# Variants of a minibinder against a DUF3467 protein

Our target was the DUF3467 domain-containing protein from Bacteria candidate phyla.

Target sequence: MAGEQNVQGQAPPMAGQGGMQVKASEDQLKGRYSSHMQVLHTREEFVLDFMALYPPQGQLVSRVLVSPAHFKRMVAALTDNLAKYEKQFGKVQAGTAETSKEKEIGFRLE

Starting binder sequence: MREEALGLSALAYTVAEELLKRGYAARAVERELLRILTRAAPPGFEVRAVRLEELSIVIDVRYGDEPISSVLTLSPEMSALVAEAKERDEQ

Structure prediction before any mutation:
């Protein structure tokens, strides 16, 4: 049975478009938590470093390299998805909130 | 190249946290970060700017003719410290 035209042989094309498969291990599907991210760029590429920081130490969780054109599409998708989330579930506080929780005054605690 | 930029960002985060906890105004922290990172930069790197943003630290460097710009997100605690430090710039 297997191997007739590769097991991933062209799935029935819906509307003439080719089918696509994405393979992932169970570990990849579980994912890893990231508390911080660094994005940096050179002329040719963007680098996304997802990290878990526990100062003074940190762990690089994943590094992904993307083209500038792909990065632009990623930003649009992320922005759109965040907007949908906030419309459905309310505004997200990114951590600079000066809402009713004003406990983080610059007190000098010695 | 990319490893050195990561190292500079990690140093910036640690130093910024320390200075912000001491109550310095944001512009003073940025100036001191620029000084410290410039001294720590490996040969061939020039640190051109360091900015504290509400949600990130931005570091612009140049390696030879290539500009390298990096943005490191902040924890919620750090973002709050930055917001307070920016208020001190206005006072």

Every binding outcome here was computed from a predicted structure, and nothing was measured.

## 1. Valine in place of Arg88

We began in the binder's third helix, where valine in place of Arg88 left predicted affinity about the same. Neither the long, charged arginine nor the short, hydrophobic valine kept a steady contact with the target. The starting design remained the current lead.

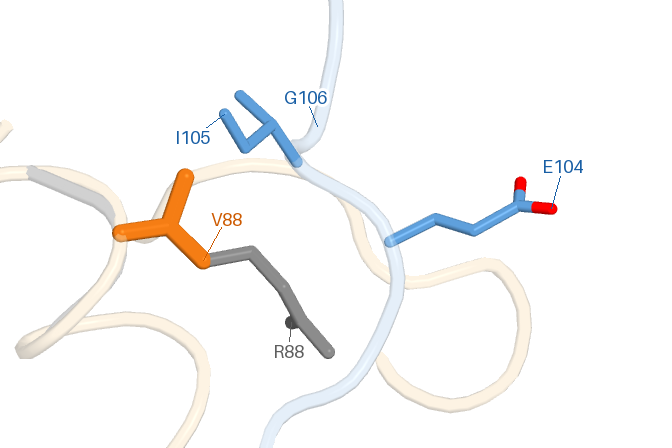
Valine (orange) in place of Arg88 (gray), with the old binder laid onto the new pose and target residues Glu104, Ile105 and Gly106 in blue. In every panel, a dashed line is a polar contact in that particular model; some don't hold up in repeat predictions, and the text doesn't count them.

## 2. Tyrosine in place of Leu6

Over in the first helix, tyrosine in place of Leu6 hardly moved computed binding. Leucine had brushed the target's Gln38, Asp49, Met51 and Arg63, while the larger ring settled against Met51. Hydrogen bonds also appeared from binder Glu54 to target Thr96 and from the backbone of binder Asp65 to target Arg43. These additions brought no clear advantage, so leucine stayed.

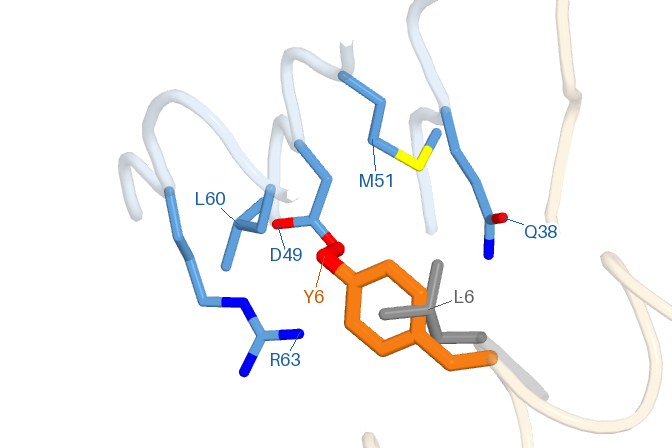
Tyrosine in place of Leu6, with target residues Gln38, Asp49, Met51, Leu60 and Arg63.

## 3. Aspartate in place of Leu6

With aspartate in place of Leu6, the predicted effect was neutral too. Leucine's light contacts disappeared, while target Arg43 gained a hydrogen bond to the binder's Asp65 backbone and packing from its Pro67. In this background, position 6 seemed to tolerate very different chemistry, and the current lead stood.

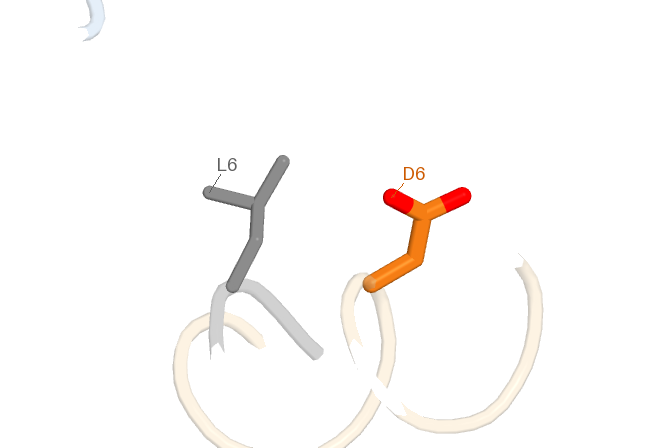
Aspartate in place of Leu6, with the old binder laid onto the new pose and no target residue near enough to draw.

## 4. Serine in place of Thr73

On the binder's third strand, serine in place of Thr73 made little difference to predicted affinity and was not kept. Threonine had paired backbone to backbone with target Met37, hydrogen-bonded to that backbone through its side chain, and packed against the residue. Serine, which keeps the hydroxyl but lacks the methyl group, lost only the packing, so the methyl probably contributed little.

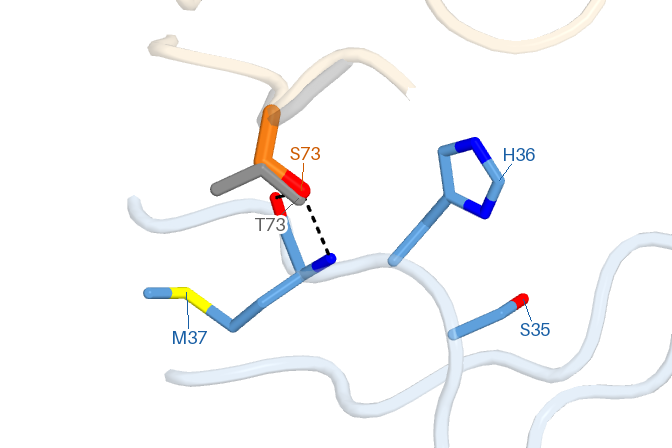
Serine in place of Thr73, with target residues Ser35, His36 and Met37.

## 5. Asparagine in place of Glu84

Back in the third helix, asparagine in place of Glu84 left computed binding level. The mutation shortened the side chain and removed a negative charge, but neither residue engaged the target consistently. The current lead was unchanged.

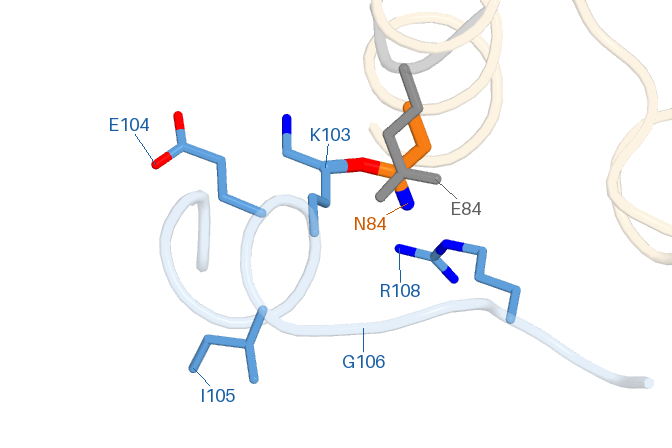
Asparagine in place of Glu84, with target residues Lys103 through Gly106 and Arg108.

## 6. Aspartate in place of Glu84

What about aspartate in place of Glu84? This variant was a comparable predicted binder and was set aside. Aspartate kept the charge on a shorter side chain and grazed target Ser100, where glutamate had held no lasting contact. So light a touch apparently counted for little.

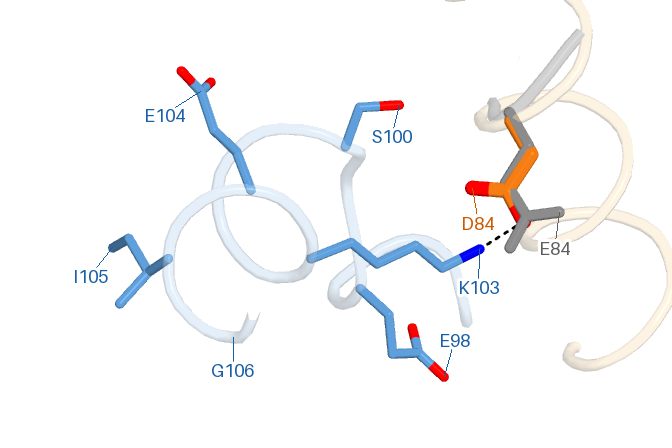
Aspartate in place of Glu84, with target residues including Glu98, Ser100 and Lys103.

## 7. Alanine in place of Asp65

Alanine in place of Asp65, in the loop before the binder's third strand, was predicted neither to improve nor to impair binding. A faint contact with target Arg43 vanished, as did binder Glu66's packing against target Thr42 and the backbone hydrogen bond between binder Ser69 and target His41. Meanwhile, binder Tyr13 came to rest on target Leu53. The gain may have offset the losses, or all may have been minor. Aspartate stayed.

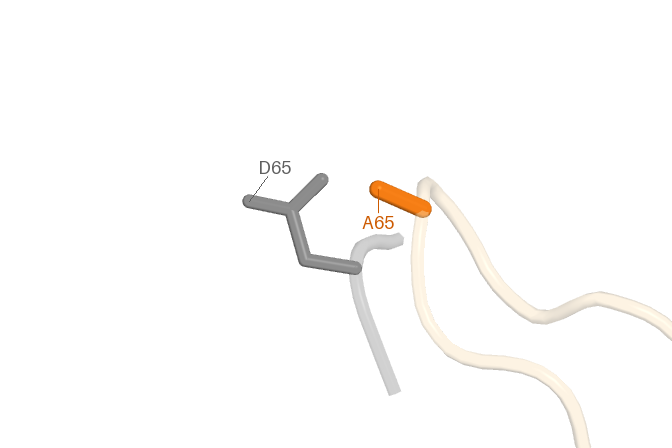
Alanine in place of Asp65, with no target residue close enough to appear.

## 8. Valine in place of Glu84

With valine in place of Glu84, predicted affinity held steady, and so did the current lead. Like glutamate, valine found no stable partner on the target. An amide, a shorter acid and a hydrophobic group had now fared alike, suggesting that this third-helix position had little part in the interface.

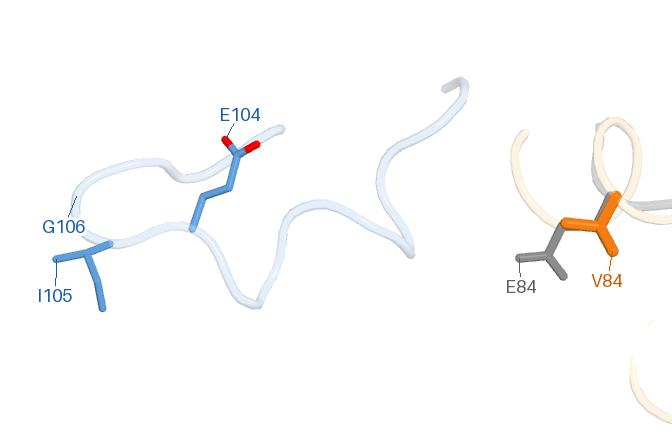
Valine in place of Glu84, with target residues Glu104, Ile105 and Gly106.

## 9. Aspartate in place of Glu3

Near the start of the first helix came aspartate in place of Glu3, and predicted affinity rose. Glutamate had only skimmed target Arg63, whereas aspartate formed a salt bridge with it. Binder Leu6 also closed against target Met51. Both acids carry the same charge, so the likely explanation was geometry, with the shorter side chain presenting its carboxylate better to the arginine. This variant became the current lead.

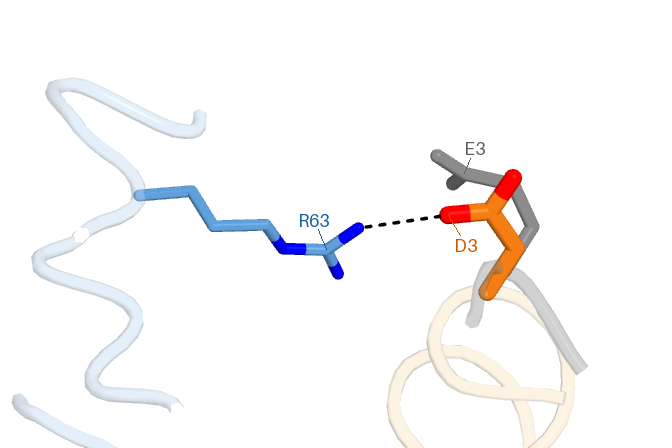
Aspartate in place of Glu3, with target residue Arg63.

## 10. Glutamine in place of Leu74

Glutamine in place of Leu74, in the loop after the binder's third strand, sent computed binding down. Both residues made only glancing contact with target His36, so the contacts did not explain the drop. Leucine may have helped support the binder's own structure, and it was retained.

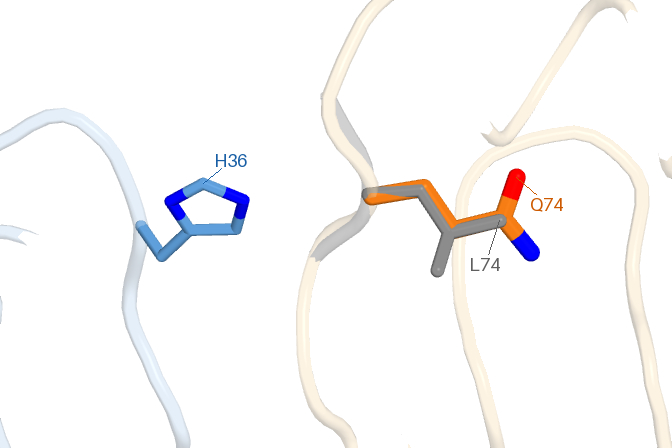
Glutamine in place of Leu74, with target residue His36.

## 11. Threonine in place of Leu72

On the third strand itself, threonine in place of Leu72 gave a poorer predicted binder, which was dropped. Leucine had lain against target Gln38, but threonine only just reached Met37, Gln38 and Met51. Nearby, binder Ser70 traded its packing on Gln38 for a hydrogen bond. That polar bond apparently could not make up for the close fit of a longer, nonpolar side chain.

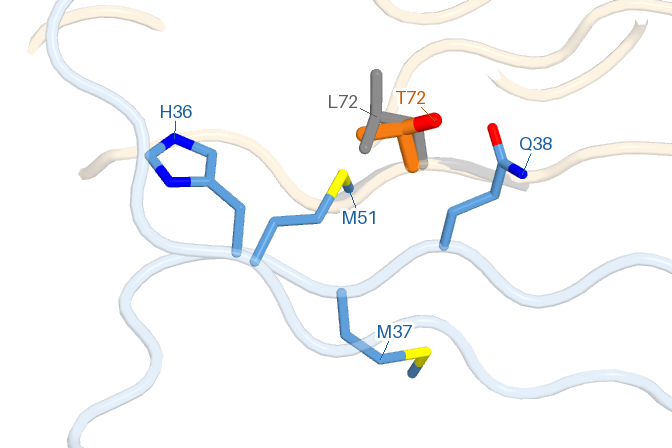
Threonine in place of Leu72, with target residues His36, Met37, Gln38 and Met51.

## 12. Asparagine in place of Tyr13

Asparagine in place of Tyr13, in the first helix, was predicted to impair binding. Tyrosine had both packed against target His36 and hydrogen-bonded to it, while asparagine merely brushed His36 and Leu53. An amide can form hydrogen bonds too, but it probably lacked the reach and broad surface of the aromatic side chain. The current lead kept its tyrosine.

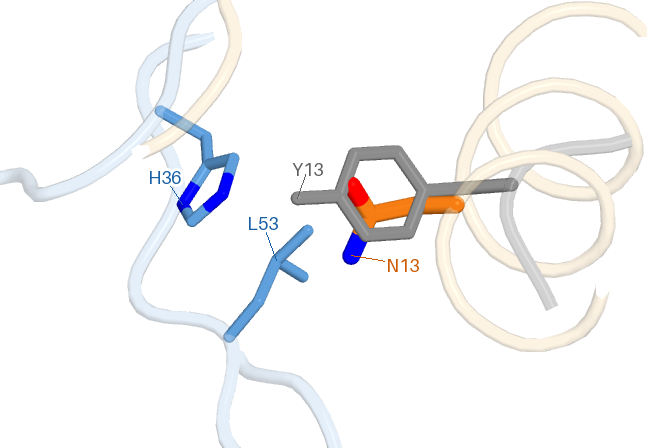
Asparagine in place of Tyr13, with target residues His36 and Leu53.

## 13. Serine in place of Leu55

For serine in place of Leu55, the predicted effect was negative. From a binder loop, leucine had nestled against Ala94 in a target loop, and the small, polar serine scarcely reached it. Alanine's side chain offers only a methyl group, so a sizeable hydrophobic partner plausibly suited it better. Leucine stayed.

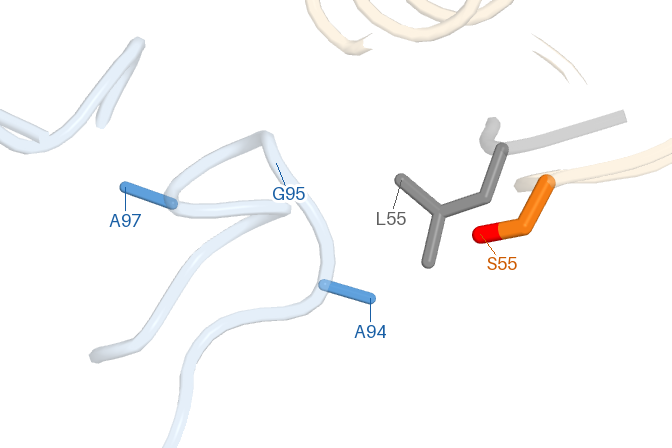
Serine in place of Leu55, with target residues Ala94, Gly95 and Ala97.

## 14. Glutamine in place of Glu66

Glutamine in place of Glu66, on the third strand, left computed binding much as it was. Glutamate had rested on target Thr42 and hydrogen-bonded to the backbone of Arg43, and glutamine sustained neither contact. Binder Ser69 also lost its backbone bond to target His41, while the backbone of binder Arg2 gained one to target Arg63. As with the Asp65 mutation, loosening this end of the strand seemed tolerable. The current lead stood.

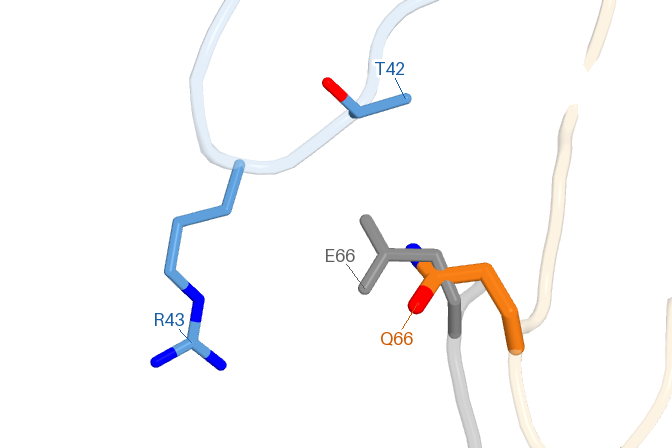
Glutamine in place of Glu66, with target residues Thr42 and Arg43.

## 15. Methionine in place of Leu72

With methionine in place of Leu72, predicted affinity was essentially unchanged, and leucine was kept. Methionine preserved the packing against target Gln38 and extended it to Met51. Taken with the threonine variant, this suggested that the strand needed a nonpolar side chain of sufficient length here, with little to gain from further reach.

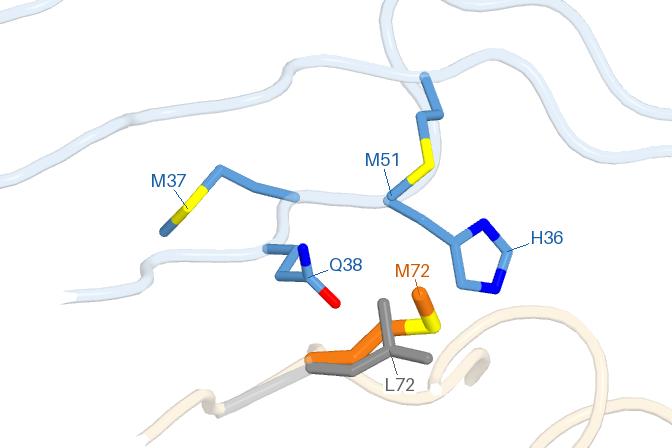
Methionine in place of Leu72, with target residues His36, Met37, Gln38 and Met51.

## 16. Tyrosine in place of Arg2

In the first helix, tyrosine in place of Arg2 made computed binding go up. Arginine had formed a salt bridge with target Glu45 and leaned on Val47 and Leu65. Tyrosine held Glu45 through a hydrogen bond instead and lay against the target's Leu40 and Val47.

Why might that be worth a salt bridge? An exposed charge pair competes with water, and a rigid ring may have covered this hydrophobic patch better while still offering the acid a hydroxyl. Tyr2 joined Asp3 in the current lead.

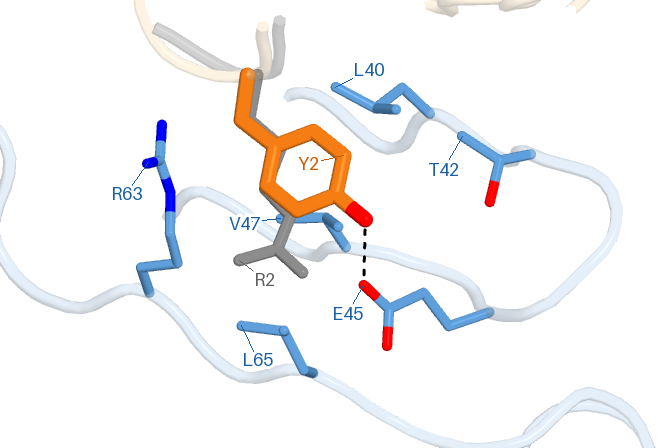
Tyrosine in place of Arg2, with target residues including Leu40, Glu45, Val47 and Leu65.

## 17. Leucine in place of Ala10

Farther along that helix, leucine in place of Ala10 produced a better predicted binder. Alanine had made no consistent contact, whereas leucine reached across to pack against target Met51 and Leu53. New packing also appeared between binder Leu6 and target Gln38, and between binder Ala80 and target Thr96. The larger side chain probably filled a gap over hydrophobic surface, and it was carried into the current lead.

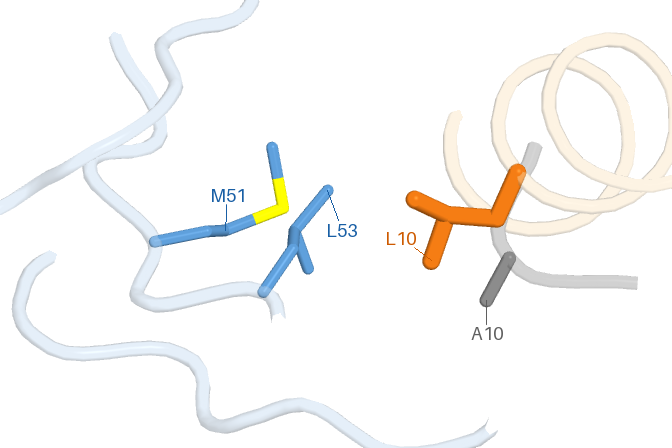
Leucine in place of Ala10, with target residues Met51 and Leu53.

## 18. Arginine in place of Glu54

Arginine in place of Glu54, in a binder loop, had a neutral predicted effect. Glutamate had lightly touched target Ala97, while arginine lay against Glu98 without forming a salt bridge. Binder Ala80 also lost its packing on target Thr96. The charge reversal seemed merely to exchange contacts, and it was not adopted.

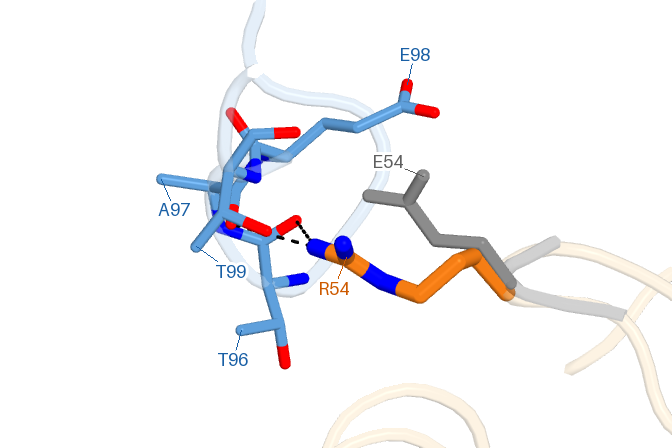
Arginine in place of Glu54, with target residues Thr96, Ala97, Glu98 and Thr99.

## What the predictions favored

The best design overall carried tyrosine in place of Arg2, aspartate in place of Glu3 and leucine in place of Ala10. It was a far better predicted binder than the start, and its interface was modelled with confidence.

Final binder sequence: MYDEALGLSLLAYTVAEELLKRGYAARAVERELLRILTRAAPPGFEVRAVRLEELSIVIDVRYGDEPISSVLTLSPEMSALVAEAKERDEQ

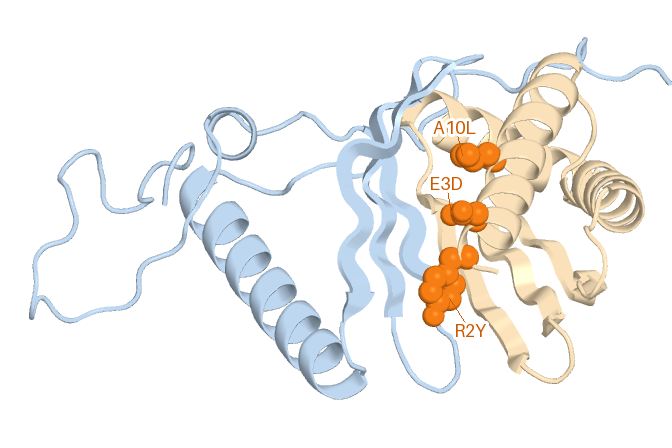
The whole final complex, with the target in pale blue, the binder in pale orange and the side chains that differ from the start as orange spheres.

So what did this target want from a binder? The modelled interface rested on a strand and a helix. On the strand, binder Ser69, Val71 and Thr73 paired their backbones with target His41, Val39 and Met37. On the helix, the predictions favored tyrosine at position 2 for the target's Leu40, Val47 and Glu45, a short acid at 3 for Arg63, leucine at 10 for Met51 and Leu53, and tyrosine at 13 for His36. Elsewhere they favored leucine or methionine at binder position 72, against target Gln38, and leucine at 55, against target Ala94.

The mutations tried at binder positions 6, 54, 65, 66, 73, 84 and 88 made little difference, even when contacts came or went. What the predictions argued against was trading the bulky side chains of the binder's Tyr13, Leu55 and Leu72 for small polar ones, or putting glutamine in place of its Leu74.